The target is the HTH gntR-type domain-containing protein from Actinocatenispora sera.

Target sequence: MNPDVPLYAWEQIRELIRGRVDDGTYQGKLPAEVDLAAELGVARGTVRHALTDLVAAGVLVSVRGLGYFVARNRP

Starting antibody Fv, numbered sequentially along each chain: VH: QVQLQESGPGLVKPSQTLSLTCTVSGYSITDGSAWNWIRQHPGKGLEWIGYILLDGSTNYNPSLKSRVTISRDTSKNQFSLKLSSVTAADTAVYYCARVTEHNSYWGQGTLVTVSS VL: DVVMTQSPLSLPVTLGQPASISCRSSQSLDKGDDDDSLEWFQQRPGQSPRLLIYGVSNRVSGVPDRFSGSGSGTDFTLKISRVEAEDVGVYYCYQIGEDPSTFGQGTKLEIK

Modelled complex:
């Protein structure tokens, strides 16, 4: 098995957030980018990259001025 | 193509409840967006009334909050505004609007006149 | 509530000339590193408002590049580099940074 697959920081954050969506930790509105960045100990741009990728994948929806939400029709 | 259309009575008597519906086509109201009501007073500017989000949560302008309810009917793909205890000051063109990450899409608007 | 004050309220412009509309907020709209809480809408005669600019300076897809937005803090500007006949209408600034979201009173752009 490949026990260590190097991921960029934003990919690690993306997988963490995806996991929180999948296990129901996030059900509606996500914490703001700045709060997630502070919680996770990473740059805000790293969090934004992860969130943006999850929007592109259909896991999240972004609403201007309001932040990110779990998409209703995701698997 | 996503479209929004306001419908409801154009004339409401003072003290009654103004009730409007926005019918959305081309996009499910539960899939994304903030679903807003905005009004425009005759010869005056625009006033944000409130929104309902894709998860059903609402936020209202504090100046109207005691009189406003925004709700949705997901089976009809509609969201609605109720404004209670109306007066002549509530005469306006009422718009529904969809707010996305990079745009805002507005309905045509419907004039509601509050008069005896 | 955040009061949005536009200047001028009436703006007669000769075709082909530039136009500039100012919007001042009663408190800073800065929200850290990104200032994306100020928007501009256009309402042509007899039509619904449409979004021109979001996040201070980002043009909505399909908006001509003669429209530009700038500013920060409490002072924001919409510029039209060369006014065309189709630009007649009322322009509103709008802030989404503080609840409730609030509009400026509008600037009526007319061709003289």
């Amino acid at each position: 098995m490949n026990p260590d697959v190097p991921l960029y920081a934003w990919e690690q954050i993306r997988e963490l957030i995806r996991g929180r969506v999948d296990d129901g930790t996030y059900q509606g509105k996500l914490p703001a980018e700045v709060d997630l960045a502070a919680e996770l100990g990473v740059a805000r741009g790293t969090v934004r990259h992860a969130l943006t990728d999850l929007v592109a994948a259909g896991v999240l929806v972004s609403v201007r001025g309001l932040g990110y939400f779990v998409a209703r029709n995701r698997p | 193509q996503v479209q929004l259309q306001e419908s409801g009575p154009g004339l409401v008597k003072p003290s009654q409840t103004l009730s409007l519906t926005c019918t959305v086509s081309g996009y499910s109201i539960t899939d994304g967006s903030a679903w807003n009501w905005i009004r425009q007073h005759p010869g005056k500017g625009l006033e944000w009334i409130g929104y309902i989000l894709l998860d059903g949560s609402t936020n209202y302008n504090p100046s109207l909050k005691s009189r406003v309810t925004i709700s949705r009917d997901t089976s009809k793909n509609q969201f609605s505004l109720k404004l209670s205890s109306v007066t002549a000051a509530d005469t306006a063109v009422y718009y529904c609007a969809r707010v996305t990450e990079h745009n805002s899409y507005w309905g045509q608007g419907t004039l509601v006149t509050v008069s005896s | 509530d955040v009061v949005m004050t536009q200047s001028p309220l009436s703006l007669p412009v000769t075709l082909g000339q530039p136009a500039s509309i100012s919007c001042r907020s009663s408190q800073s709209l800065d929200k850290g590193d990104d200032d994306d809480s100020l928007e501009w809408f256009q309402q042509r005669p007899g039509q619904s408002p449409r979004l021109l600019i979001y996040g201070v300076s980002n043009r909505v897809s399909g908006v001509p590049d003669r429209f530009s937005g700038s500013g920060s803090g409490t002072d924001f500007t919409l510029k039209i580099s060369r006014v065309e006949a189709e630009d007649v209408g009322v322009y509103y600034c709008y802030q989404i940074g503080e609840d409730p979201s609030t509009f400026g009173q509008g600037t009526k752009l007319e061709i003289k």

Every structure and every effect on binding here is a computed best guess, and none has been measured.

## Design 1

We begin with VH N103→D in CDR-H3, where the asparagine's backbone hydrogen-bonds to target R64. Predicted binding is reduced, so the starting design remains our baseline. The variant cannot be placed reliably on the target, which leaves the cause open. An acid near an arginine is evidently no automatic gain.

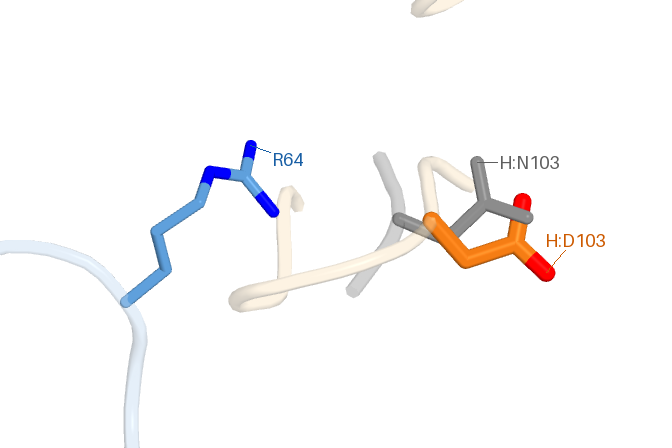
VH N103→D laid onto the baseline pose, with the old side chain in gray, the new one in orange and target R64 in blue. Only one of the repeated predictions is pictured each time, with dashes for its possible hydrogen bonds; the text follows the consensus of the predictions, so the two can differ.

## Design 2

Next comes VH D31→A + VL D33→L. The VH aspartate hydrogen-bonds to target N73, while the VL aspartate, in CDR-L1, just grazes target R44. The pair ranks higher and becomes the baseline.

VH A31 gives up the hydrogen bond, but VL L33 now lies against the target's helical residues R44, G45 and R48. Its neighbors join in: the VL K31 backbone bonds to target R44, and VL D35 forms salt bridges with target R44 and R48. Arginine has a hydrocarbon stem, so leucine may settle the loop against it, though we cannot separate the two mutations.

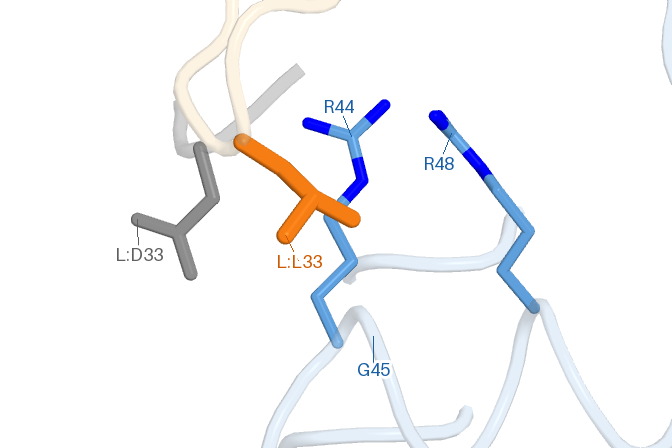
VL D33→L with target R44, G45 and R48, the old binder laid onto the new pose.

## Design 3

Now take VH E101→Q + VH S104→D + VL D35→P. VH E101 rests on target S62, and VH S104 hydrogen-bonds to target R64. VL D35 pairs with target R44 and R48, close to the like-charged target E33. This ranks far lower, and no dependable pose emerges. Proline removes a charge and may distort CDR-L1, but any of the three could contribute.

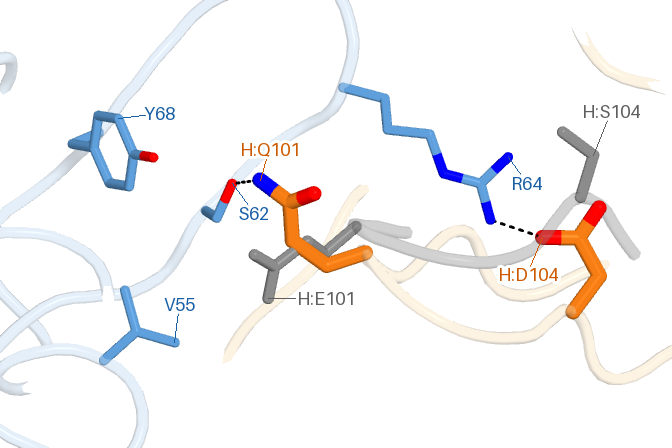
VH E101→Q + VH S104→D with target V55, S62, R64 and Y68.

## Design 4

We return to VH N103→D on the current baseline, where the asparagine still bonds to target R64 through its backbone. It is predicted to be severely damaging. The binding geometry is again uncertain, so contacts cannot tell us why.

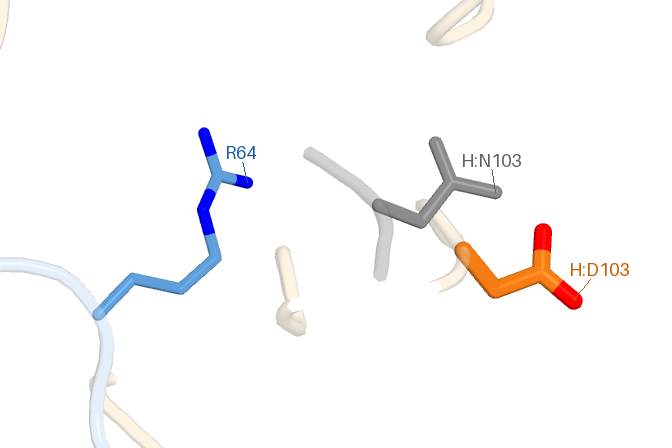
VH N103→D beside target R64.

## Design 5

VH V99→T changes a CDR-H3 valine that leans on target R64. Predicted affinity increases, and we carry the threonine forward.

Similar in shape to valine, it keeps that contact. Nearby, VH E101 gains a hydrogen bond to the backbone of target R64 and stops packing against target S62, while VH S104 loses its bond to target R64. The added hydroxyl may favor a slightly different loop arrangement.

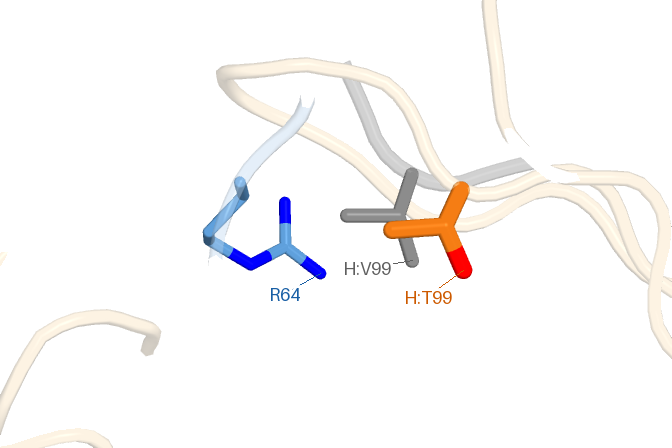
VH V99→T beside target R64.

## Design 6

Consider VH Y51→R + VH L53→N + VL I96→V. The original residues sit against target L66, F69 and R64, respectively. The combination is computed to be highly unfavorable, with no well-defined complex. One suspect is the new arginine, which puts a positive charge where an aromatic ring meets a leucine, but it is not tested alone.

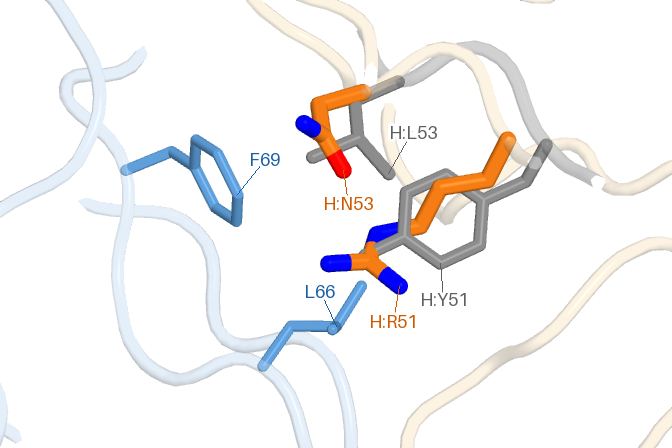
VH Y51→R + VH L53→N with target L66 and F69.

## Design 7

Here we have VH L53→D + VH E101→Q + VH S104→E. The leucine touches target F69, the glutamate hydrogen-bonds to target S62 and R64, and the serine only brushes target R64. Predicted binding is improved, and all three enter the baseline.

VH D53 still meets target F69, and VH Q101 keeps the hydrogen bonds without a charge. What is new is a salt bridge from VH E104 to target R64. Glutamate's reach and charge are a plausible source of the gain, although the credit belongs to the set.

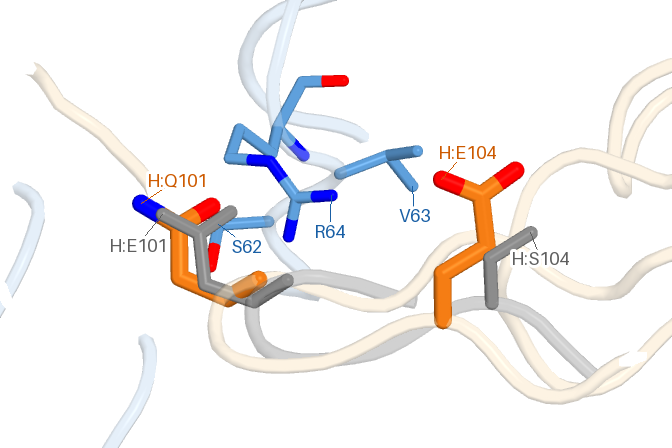
VH E101→Q + VH S104→E with target S62, V63 and R64.

## Design 8

VL G32→D adds a side chain to a glycine that hardly reaches target R44. Predicted binding is essentially unchanged, and we keep the glycine. The aspartate's backbone bonds to target R44, but VL D35 loses its salt bridges with target R44 and R48. Gain and loss may roughly cancel.

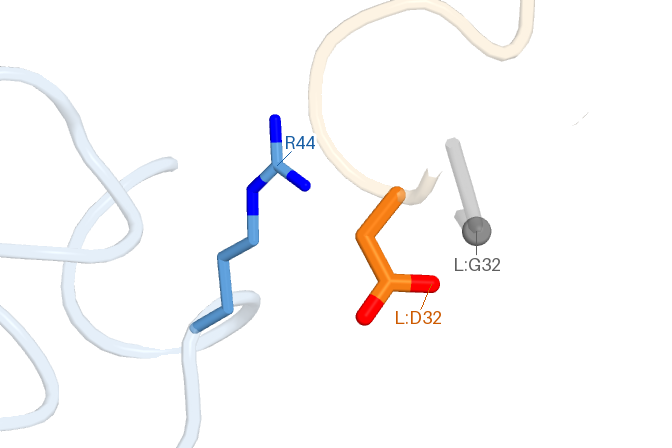
VL G32→D beside target R44.

## Design 9

What about VH T30→I + VH H102→P + VL D35→Q? The threonine lies against target R72, the histidine skims target R64, and the aspartate pairs with target R44 and R48. Predicted affinity decreases sharply, and we get no trustworthy pose. Proline might strain CDR-H3, and glutamine cannot form salt bridges, but their effects are entangled here.

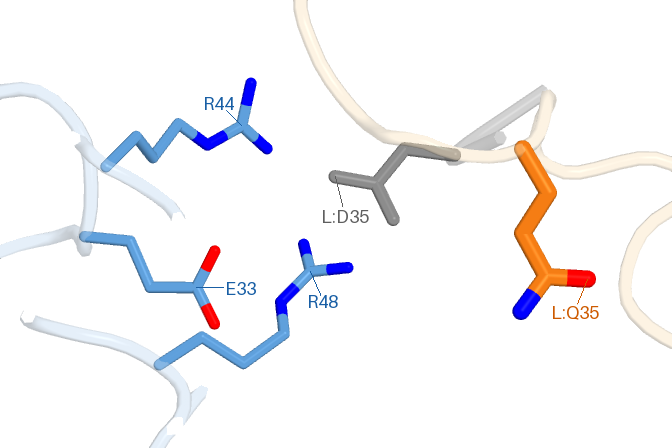
VL D35→Q laid onto the baseline pose, with target E33, R44 and R48.

## Design 10

Next is VH D53→L + VL L33→N + VL D35→A. VH D53 contacts target F69, while the VL residues engage target R44 and R48, one by packing and the other by charge. The design ranks far lower.

The restored VH leucine still touches target F69. Neither new VL residue keeps a steady contact, and VL D34 ends up near the like-charged target E33. Losing CDR-L1's hold on the helix is a likely explanation.

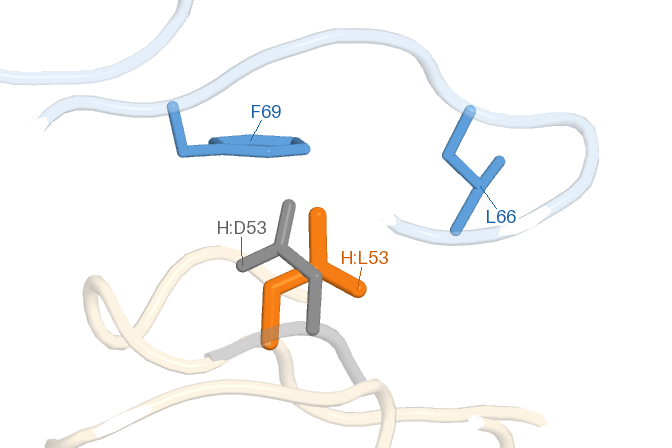
VH D53→L with target L66 and F69.

## Design 11

Now we try VH A34→V + VH L54→P + VH N103→E. The alanine lightly touches target V63 and L66, the leucine covers target V61 and F69, and the asparagine's backbone bonds to target R64. Predicted binding is greatly reduced.

Some contacts actually grow: VH V34 packs against target V63 and L66, and VH D55 reaches target G28 and K29. VH E103 keeps the backbone bond. However, VH P54 lets go of target V61, and the VH Q101 backbone loses its bond to target R64. Those losses may outweigh the additions.

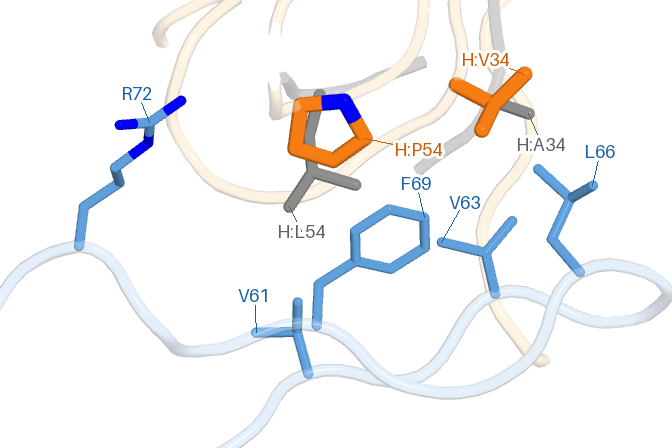
VH A34→V + VH L54→P with target V61, V63, L66, F69 and R72.

## Design 12

VH L54→P now comes alone, replacing the leucine on target V61 and F69. It is computed to be strongly unfavorable. Proline retains only the F69 contact, and across the interface VL D35 loses its salt bridge to target R44. This hydrophobic strand surface probably needs leucine's reach, and proline may also bend CDR-H2.

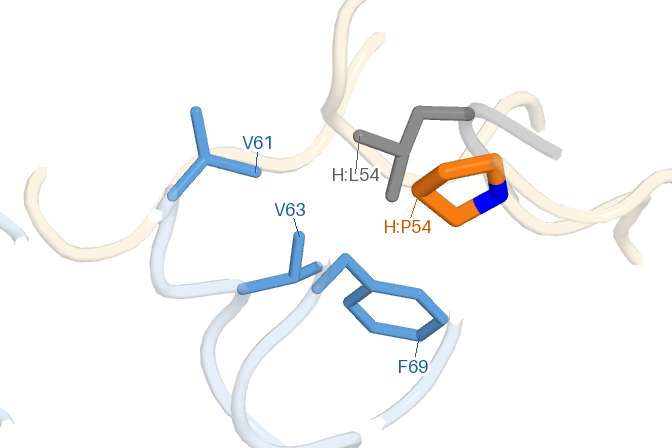
VH L54→P with target V61, V63 and F69.

## Design 13

VH T100→A trims a residue whose backbone hydrogen-bonds to target R64. Predicted affinity decreases. Yet the bond survives, and VL I96 even gains contact with target G65, so the contacts do not explain the result. Perhaps threonine helps shape the loop.

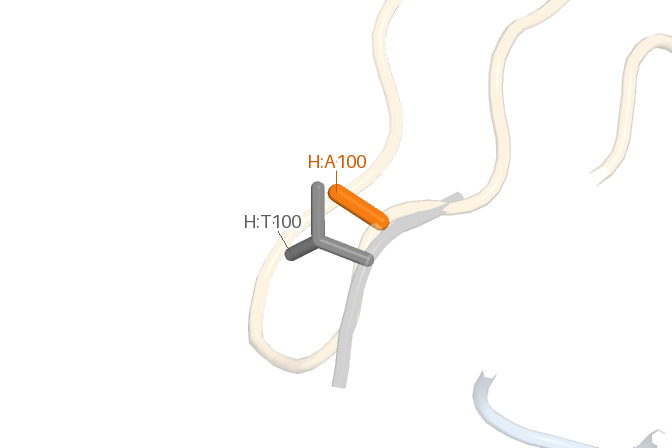
VH T100→A, with no target residue near enough to draw.

## Design 14

With VH A31→E + VL G32→D, we change small residues at the fringes of target V61 and R44, respectively. Together they are predicted to be very damaging.

Both acids find partners: VH E31 hydrogen-bonds to target N73, and VL D32 forms a salt bridge with target R44. Meanwhile, VH Q101 loses its bonds to target S62 and the R64 backbone, and VL D35 parts from target R48. The peripheral gains seem to come at the expense of the center.

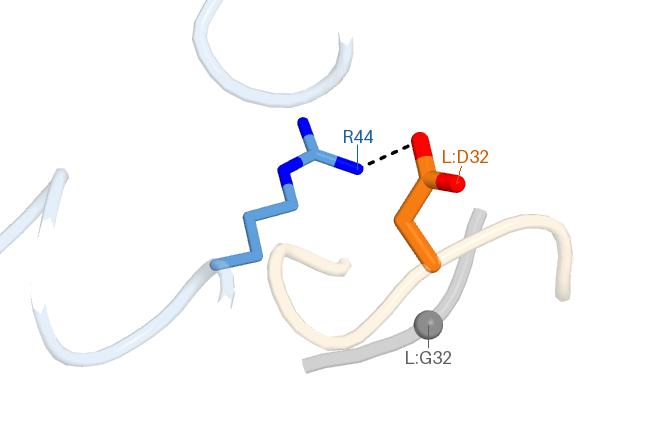
VL G32→D beside target R44.

## Design 15

Take VH I29→V + VL G32→D. The isoleucine has no consistent target contact, and the glycine grazes target R44. This ranks far below the baseline.

Neither replacement gains a contact, and VL D35 loses its salt bridges to target R44 and R48. That also happens with VL G32→D alone, which is tolerated, so VH I29 may support its loop from within, or the mutations may combine poorly.

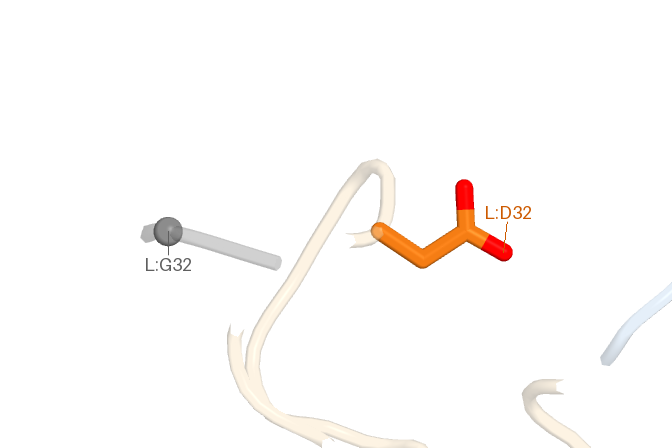
VL G32→D, the old binder laid onto the new pose, with no target residue near enough to draw.

## Design 16

Next comes VH T100→V + VL G32→D + VL E39→K. The threonine's backbone bonds to target R64, the glycine brushes target R44, and the glutamate forms a salt bridge with target R64. Predicted binding is sharply reduced, and the pose is unresolved. Lysine would plausibly repel target R64, though this design does not isolate the charge reversal.

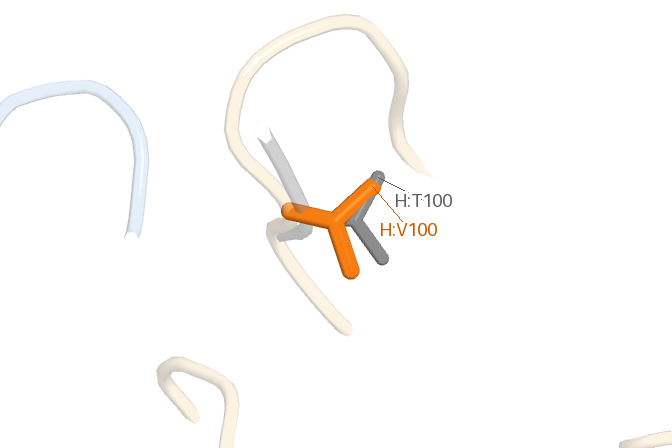
VH T100→V laid onto the baseline pose, with no target residue near enough to draw.

## Design 17

We revisit VH N103→D, with the asparagine's backbone still bonded to target R64. This time it is predicted to be tolerated, ranking about level, and the baseline stays. Aspartate preserves the backbone bond. Since the same mutation ranks lower on earlier baselines, its effect appears to depend on its surroundings, perhaps the altered CDR-H3.

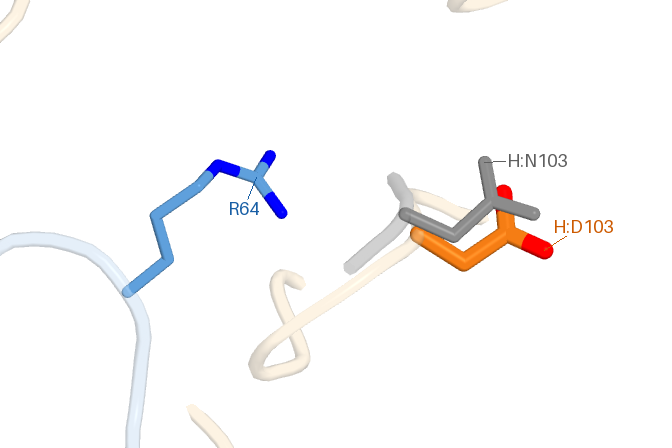
VH N103→D beside target R64.

## Design 18

VH H102→Y swaps a histidine in only marginal contact with target R64. Predicted binding is about unchanged, so we retain histidine. Tyrosine makes the same glancing contact, suggesting that the larger ring finds little extra to hold.

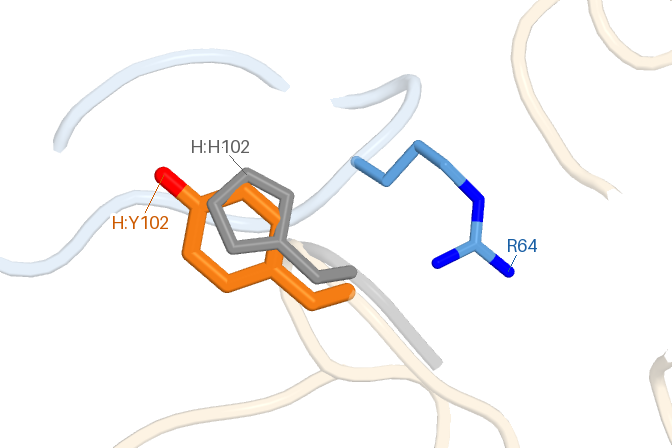
VH H102→Y beside target R64.

## What this target wants

The best overall is design 7, carrying VH D31→A + VH L53→D + VH V99→T + VH E101→Q + VH S104→E + VL D33→L. It ranks far higher than the start, and its interface is predicted with moderate confidence.

Final sequence: VH: QVQLQESGPGLVKPSQTLSLTCTVSGYSITAGSAWNWIRQHPGKGLEWIGYIDLDGSTNYNPSLKSRVTISRDTSKNQFSLKLSSVTAADTAVYYCARTTQHNEYWGQGTLVTVSS VL: DVVMTQSPLSLPVTLGQPASISCRSSQSLDKGLDDDSLEWFQQRPGQSPRLLIYGVSNRVSGVPDRFSGSGSGTDFTLKISRVEAEDVGVYYCYQIGEDPSTFGQGTKLEIK

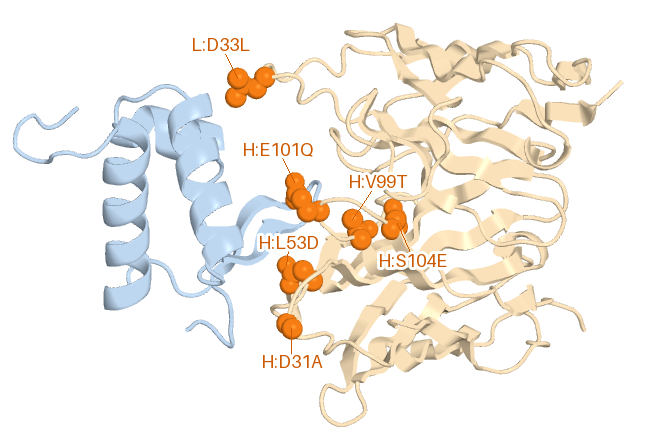
The final complex, with the target in pale blue, the binder in pale orange and side chains that differ from the start as orange spheres.

The predictions favor a binder that surrounds target R64. Glutamates at VH 104 and VL 39 meet its charge, while VH T99, VL Y54 and VL I96 pack against it. The backbones of VH T100, Q101 and N103 supply hydrogen bonds, and the polar side chain of VH Q101 also reaches target S62.

On the target's strands, they favor hydrophobic cover, with VH L54 on target V61 and F69 and the VH Y51 ring on target L66. VH 53 touches target F69 as either leucine or aspartate. At target R44 and R48, they favor a leucine at VL 33 alongside an aspartate at VL 35.

They argue against proline at VH 54 and alanine at VH 100. Less directly, from combined mutations, they disfavor other loop prolines, positive residues at VH 51 or VL 39, and stripping CDR-L1 of its contacts. Extra acids at VH 103 or VL 32 bring no predicted benefit, despite the nearby arginines. Judge each new contact by what happens to the rest of the interface.